The target is a Poly A polymerase head domain-containing protein from Chloroflexota.

Target sequence: MVNALFDRCLAFLQRRNVEAYVVGGTVRDRLLGRAITDLDLAVPRDALKVSRELADELGGAFYTLDVERETGRVVLPDHTVVDVARLRGAKSTRWRCARPRSKA

Starting antibody Fv, numbered sequentially along each chain: VH: QVQLQQPGAELVRPGASVKLSCKASGYTSTDYSFNWFKQRPDQGLEWIGRINPRSGNTHYNQKFKDKAILTVDRSSSTAYMQLSSLTSEDSAVYYCTRGDEYYDSEEDFAYWGQGTSVTVSS VL: DVVMTQTPLSLPVSLGDQASISCRSSQTDPYIDNNENLHWYLQKPGQSPKLLIYKASNRASGVPDRFSGSGSGTDFTLKISRVEAEDLGVYFCSQNLPFSITFGGGTKLEIK

Predicted complex (target, then binder):
Amino acid sequence: MVNALFDRCLAFLQRRNVEAYVVGGTVRDRLLGRAITDLDLAVPRDALKVSRELADELGGAFYTLDVERETGRVVLPDHTVVDVARLRGAKSTRWRCARPRSKA
Amino acid sequence: QVQLQQPGAELVRPGASVKLSCKASGYTSTDYSFNWFKQRPDQGLEWIGRINPRSGNTHYNQKFKDKAILTVDRSSSTAYMQLSSLTSEDSAVYYCTRGDEYYDSEEDFAYWGQGTSVTVSS
Amino acid sequence: DVVMTQTPLSLPVSLGDQASISCRSSQTDPYIDNNENLHWYLQKPGQSPKLLIYKASNRASGVPDRFSGSGSGTDFTLKISRVEAEDLGVYFCSQNLPFSITFGGGTKLEIK
């Protein structure tokens, strides 16, 4: 379930040419070899727009968690949650999961 | 002015299907969802499902997943609900409503159609 | 599944009385804290439902200030400070979760 979700999110981000990172508890769970039940993503800009468009792609429900911090939440029918937040400095542990394509 | 226009009545026979319409006007219909509700006489409202006209995504109340099919025609800003294998239990008023794309929205279901009365009669 | 319990089922009043209607939800919104995604509607005979109160306590546009909503968590109340003839009808509460929109069974406000 979580692997398929991650692959769908990655494909979406790559189609939209969006740089993105796995952050927060998802990084910790992956490092500890735990099952990933929720997905925390960060993008450099337009996190609420990306989150809303991701909800449309996944057939999920979109919530605005924090307008000022640009954090959106996508809730899927199976109750899995994907959060998309704006990147904050280099202080948090993160894992780049999507890179914008180079211009030819 | 936001409006959701529904036909007033449909008389149908048991075992048939009916396709109900809900035409939106006065707003950009691709910015909001269409939601459908069933109300039988002296009973409360039951949510049937929702369709997002921008993405085509649908969500159904499990009770209605084998009864209702939601579609949308974006060019005419019209949502449709097809009800199949009709029985007397399907005799009800069916409302369409406008929903927000945000579940923390302030005015979900502020705008309702007038409802279509479906009568299933042998 | 969410269960919405409204009480009373019937509320006979005299015009000018205060009325109070209770709604209990079987759960809170598990996806966002402090989201009181509970709403109140009035349905008059032969009409579509009309939104009165959204998010537990906020009056919808054009709703008189004699209507007030309160509550949090799972327990909610609608009050009408002075009932007028135009307030008669059936009141519904609803909880709008992403994939489960549930209405209460209704409270009929009627003249004694």

All structures and outcomes here are computed predictions, untested by experiment.

## Variant 1

Does mutating heavy-chain Asn52 to Arg, in CDR-H2, favour binding or disfavour it?

Prediction: It favours binding and becomes the template. Asn52 hydrogen-bonds to target Asp56, whereas the longer Arg reaches the backbone of target Ala55 and Gly60. Those bonds may outweigh the salt bridge that heavy-chain Arg54 loses with target Asp56.

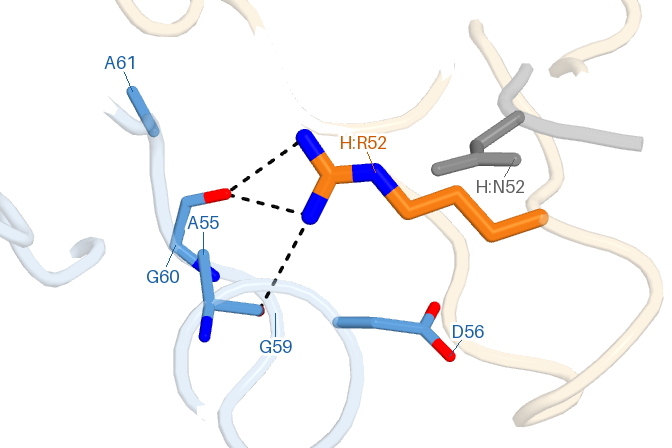
Heavy-chain Asn52 to Arg near target Ala55, Asp56 and Gly60, with the old side chain gray, the new orange and the target blue. Here and below, any dashes link polar atoms that lie close in one sampled model; a bond that most other predictions lack is treated as absent in the text.

## Variant 2

Does heavy-chain Glu106 to Ser, in CDR-H3, improve affinity?

Prediction: Yes, affinity improves, and the mutation is kept. Neither residue makes steady contact with the target, but heavy-chain Asp104 gains a hydrogen bond to target Thr64. Removing a charge from this acidic loop may help it settle.

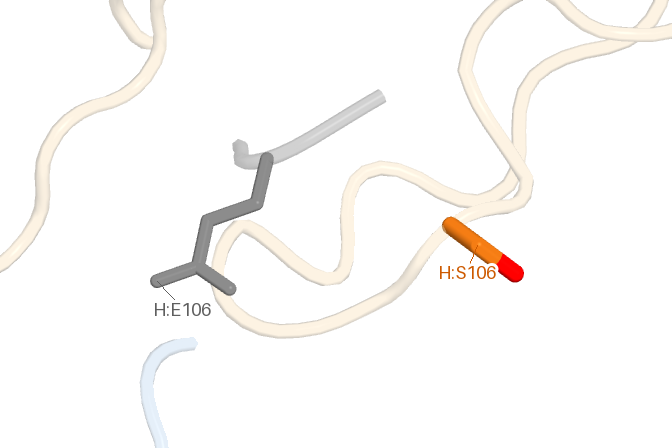
Heavy-chain Glu106 to Ser, with the old binder laid onto the new pose and no target residue close enough to draw.

## Variant 3

With light-chain Leu97 to Gly, in CDR-L3, does the antibody bind more tightly than the template?

Prediction: No, binding is far weaker, with no reliable pose. Leu97 has no steady target contact to lose. It may instead support the loop carrying light-chain Pro98 and Phe99, which do touch the target.

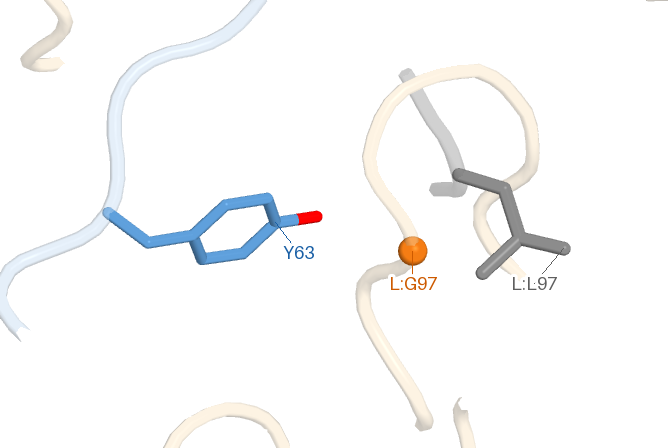
Light-chain Leu97 to Gly near target Tyr63.

## Variant 4

Should heavy-chain Asp104 to Tyr, in CDR-H3, be considered a gain-of-binding variant?

Prediction: No, it loses binding. Asp104 hydrogen-bonds to both the backbone and side chain of target Thr64, while Tyr makes no lasting contact. The ring is probably too bulky to reproduce these close polar interactions.

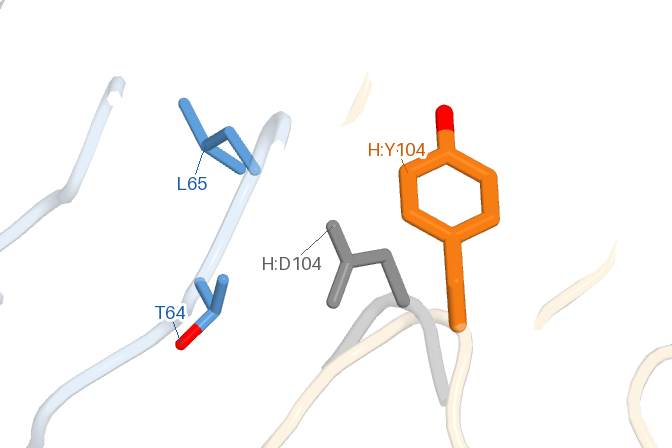
Heavy-chain Asp104 to Tyr near target Thr64 and Leu65, with the old binder laid onto the new pose.

## Variant 5

Does heavy-chain Asp100 to Ser, in CDR-H3, favour binding or disfavour it?

Prediction: It disfavours binding. Neither residue steadily touches the target, so the effect seems indirect. Heavy-chain Arg52 loses its packing against target Asp56 and Gly59, and heavy-chain Glu101 comes near target Asp56, where like charges may repel.

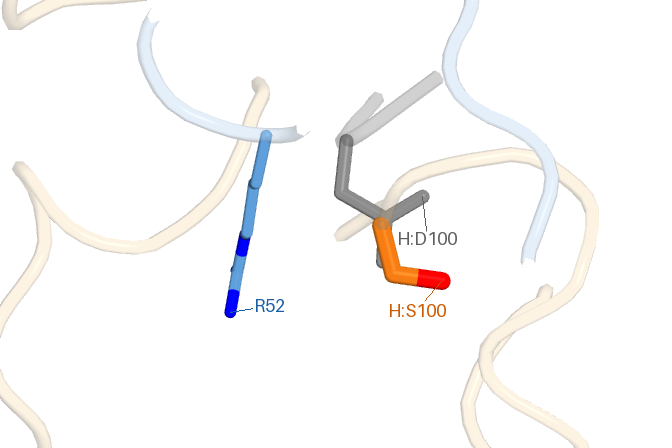
Heavy-chain Asp100 to Ser near target Arg52.

## Variant 6

Does affinity improve when heavy-chain Asp100 to Met and Glu101 to Ser are combined with light-chain Asp29 to Asn and Asn35 to Ser?

Prediction: No, affinity is steady, and the template stays. In CDR-L1, Asn29 preserves the hydrogen bond to target Tyr63 but not the packing, and Ser35 gives up a marginal contact. Heavy-chain Met100 stays out of contact. The backbone hydrogen bond from heavy-chain position 101 to target Phe62 disappears, but heavy-chain Ser105 forms one, perhaps compensating.

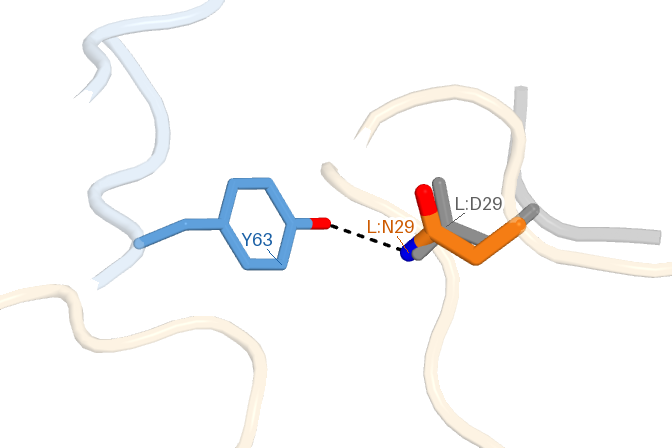
Light-chain Asp29 to Asn near target Tyr63.

## Variant 7

Does a variant with heavy-chain Ser106 to Glu and light-chain Asp29 to Asn, Ile32 to Val and Asn34 to Gly bind more tightly than the template?

Prediction: No, binding is far weaker, and no pose can be trusted. The variant restores the less favoured Glu106 and shortens Ile32, which lies against target Tyr63 and Leu65. Asn34 has no steady contact, but Gly could loosen CDR-L1. No single mutation can be blamed.

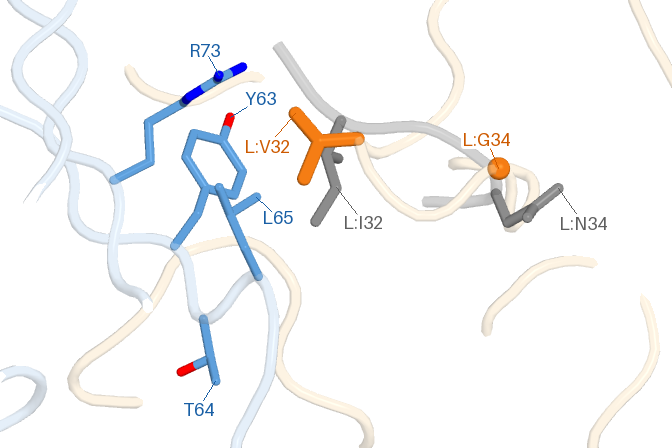
Light-chain Ile32 to Val and Asn34 to Gly near target Tyr63, Leu65 and Arg73.

## Variant 8

Is heavy-chain Tyr102 to Leu, in CDR-H3, a gain-of-binding variant?

Prediction: No, it loses binding heavily and finds no convincing pose. Tyr102 rests against target Arg52 and Phe62. A flat ring suits both arginine and aromatic neighbours, and branched Leu probably cannot offer the same surface.

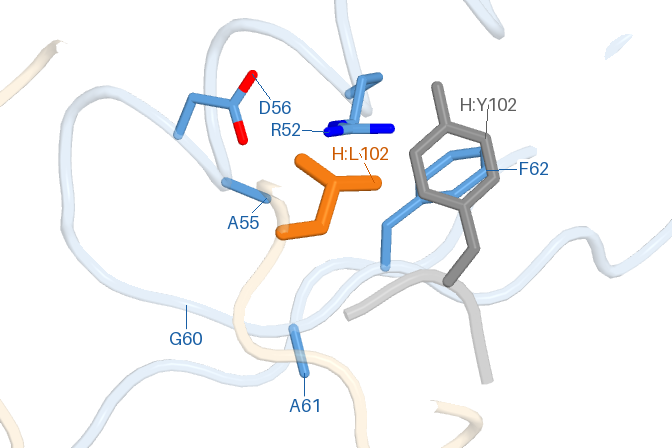
Heavy-chain Tyr102 to Leu, laid onto the earlier pose near target Arg52 and Phe62.

## Variant 9

Do heavy-chain Tyr102 to Phe, Tyr103 to Ile and Asp104 to Asn, together with light-chain Ile32 to Leu, favour binding or disfavour it?

Prediction: They favour it, and all four enter the template. Phe102 keeps a ring against target Phe62, trading contact with target Arg52 for Thr64. Ile103 preserves the packing against target Ala61 and Tyr63 and the backbone hydrogen bond with Phe62.

Asn104 still bonds to the backbone of target Thr64, loses the side-chain bond and now rests against target Tyr63. Leu32 touches that tyrosine but leaves target Leu65. The fit around Tyr63 may be better, though the credit belongs to the whole set.

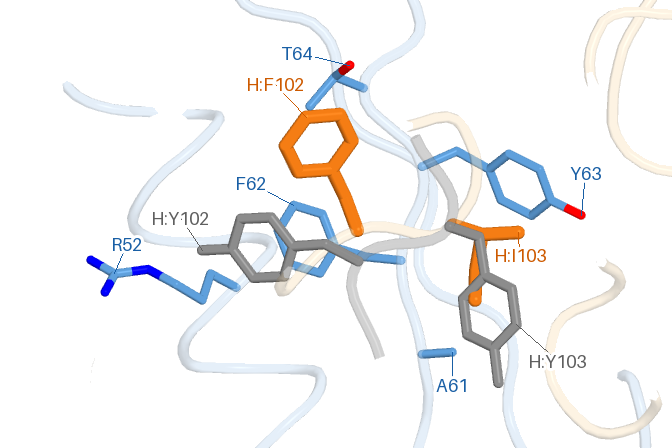
Heavy-chain Tyr103 to Ile and Tyr102 to Phe near target Ala61, Phe62, Tyr63 and Thr64.

## Variant 10

Does light-chain Asp29 to Met, in CDR-L1, improve affinity?

Prediction: No, affinity drops sharply, leaving no dependable pose. Asp29 both hydrogen-bonds to target Tyr63 and lies against it, and Met is a poor hydrogen-bond partner. Since Asn keeps that bond in variant 6, a short polar group may matter more than charge.

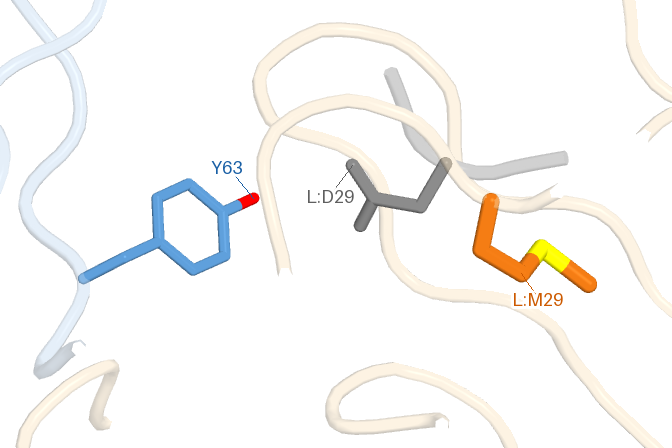
Light-chain Asp29 to Met near target Tyr63.

## Variant 11

With heavy-chain Asn104 to Asp, in CDR-H3, does the antibody bind more tightly than the template?

Prediction: No, binding is far weaker. Asn104 packs against target Tyr63 and bonds to the backbone of target Thr64, while Asp only grazes Thr64. Asp does form bonds here in an earlier template, so the preference for a neutral amide probably depends on the neighbouring mutations from variant 9.

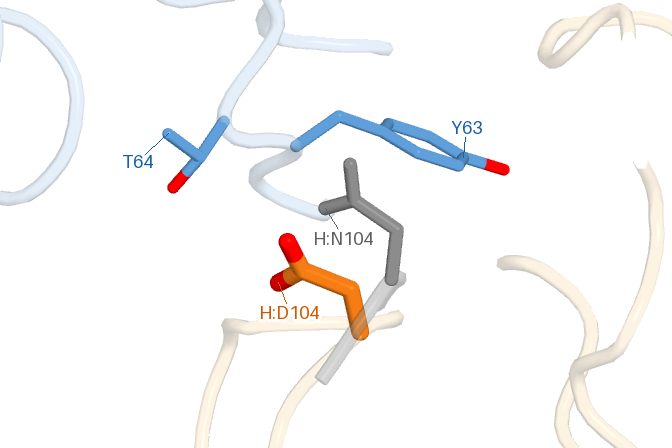
Heavy-chain Asn104 to Asp near target Tyr63 and Thr64.

## Variant 12

Should heavy-chain Ser55 to Arg, Glu101 to Ile and Phe102 to Ser, with light-chain Tyr31 to Ser, count as a gain-of-binding variant?

Prediction: No, it loses much binding. In CDR-H2, Arg55 gains a salt bridge with target Glu57 but approaches the like-charged target Arg16. Ile101 retains packing but cannot form the salt bridge with target Arg52. Ser102 gives up the ring while adding hydrogen bonds to target Thr64.

In CDR-L1, Ser31 loses everything Tyr provides: packing against target Tyr63, Val75 and Val81, and hydrogen bonds to target Arg73 and His79. That loss is a plausible cause, but it is not tested alone.

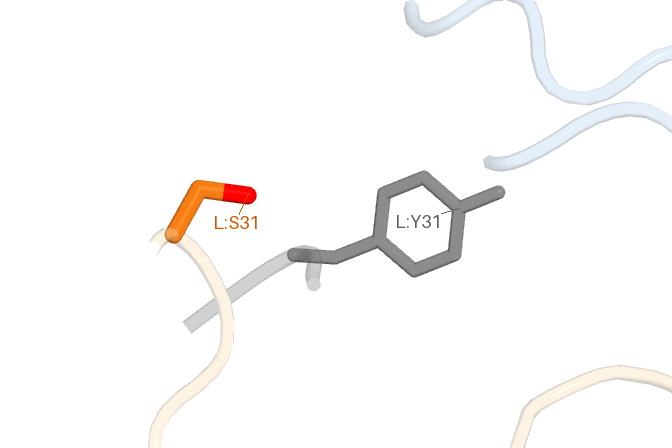
Light-chain Tyr31 to Ser, with the old binder laid onto the new pose and no target residue close enough to draw.

## Variant 13

Does light-chain Leu97 to Pro, in CDR-L3, favour binding or disfavour it?

Prediction: It strongly disfavours binding, and no credible pose emerges. Leu97 only brushes target Tyr63. Flexible Gly and rigid Pro both fare badly here, which suggests that Leu helps shape the loop.

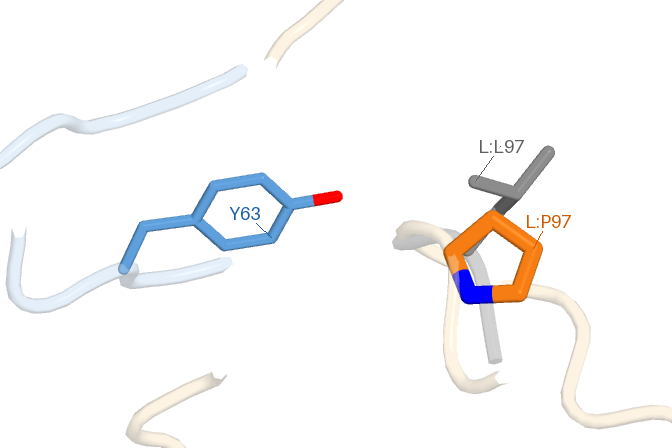
Light-chain Leu97 to Pro near target Tyr63.

## Variant 14

Does heavy-chain Arg50 to Ala, in CDR-H2, improve affinity?

Prediction: No, affinity drops. Arg50 makes only slight contact with target Ala61, and Ala makes none. Heavy-chain His59 also loses its hydrogen bond to target Gly59, and heavy-chain Glu101 leaves target Phe62, so the long Arg may brace nearby residues.

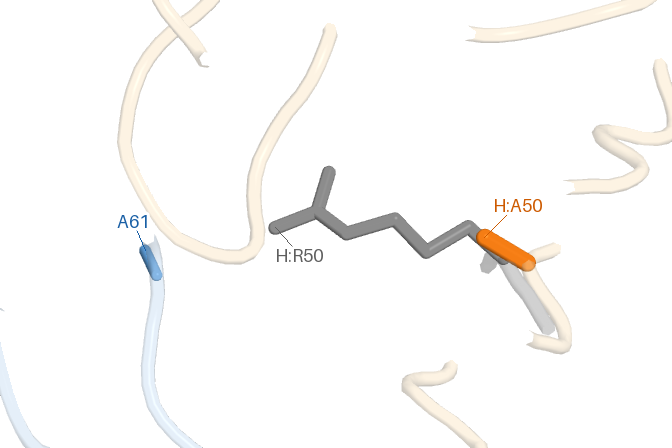
Heavy-chain Arg50 to Ala near target Ala61.

## Variant 15

With light-chain Asn37 to Thr, in CDR-L1, does the antibody bind more tightly than the template?

Prediction: No, binding is essentially unchanged, and the mutation is not kept. Both small polar residues merely skim target Tyr63. Light-chain Asp29 loses its packing against that tyrosine, at little apparent cost.

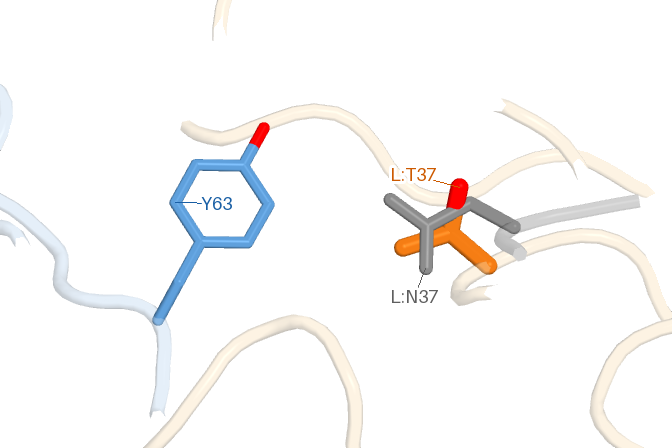
Light-chain Asn37 to Thr near target Tyr63.

## What the target wants

The best design is variant 9: VH: QVQLQQPGAELVRPGASVKLSCKASGYTSTDYSFNWFKQRPDQGLEWIGRIRPRSGNTHYNQKFKDKAILTVDRSSSTAYMQLSSLTSEDSAVYYCTRGDEFINSSEDFAYWGQGTSVTVSS VL: DVVMTQTPLSLPVSLGDQASISCRSSQTDPYLDNNENLHWYLQKPGQSPKLLIYKASNRASGVPDRFSGSGSGTDFTLKISRVEAEDLGVYFCSQNLPFSITFGGGTKLEIK

It carries heavy-chain Asn52 to Arg, Tyr102 to Phe, Tyr103 to Ile, Asp104 to Asn and Glu106 to Ser, plus light-chain Ile32 to Leu. It is predicted to bind far better than the starting antibody, with moderate confidence in the interface.

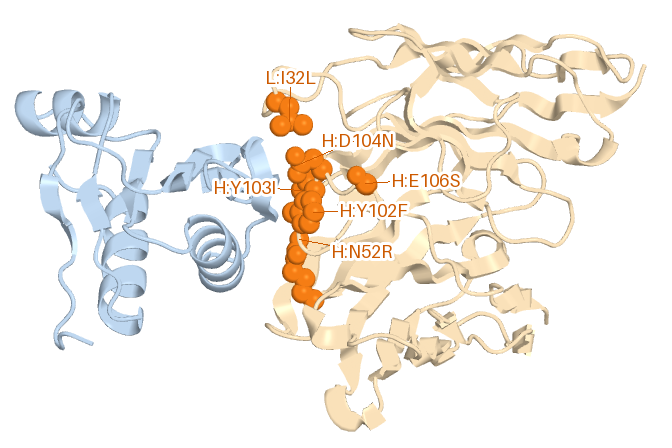
The final complex, with the target pale blue, the binder pale orange and the side chains that differ from the start as orange spheres.

The predictions favour gripping the target strand from Ala61 to Thr64. On the heavy chain, that means an aromatic ring at 102, a hydrophobic residue with a backbone hydrogen bond at 103 and, in this loop, Asn at 104. Heavy-chain Glu101 pairs with target Arg52, though it can be replaced in one combination. Heavy-chain Arg52 and Ser106 are favoured despite lacking steady contacts in the final model.

On the light chain, the favoured design surrounds target Tyr63 with a short polar residue at 29, Tyr31, Leu32 and Pro98, while Phe99 covers target Val75, Leu76 and Pro77.

The predictions argue against Leu at heavy-chain 102, Tyr at heavy-chain 104 and Met at light-chain 29. They also discourage replacing light-chain Leu97 with Gly or Pro, or trimming heavy-chain Arg50 or Asp100: these residues hardly touch the target but appear to support those that do.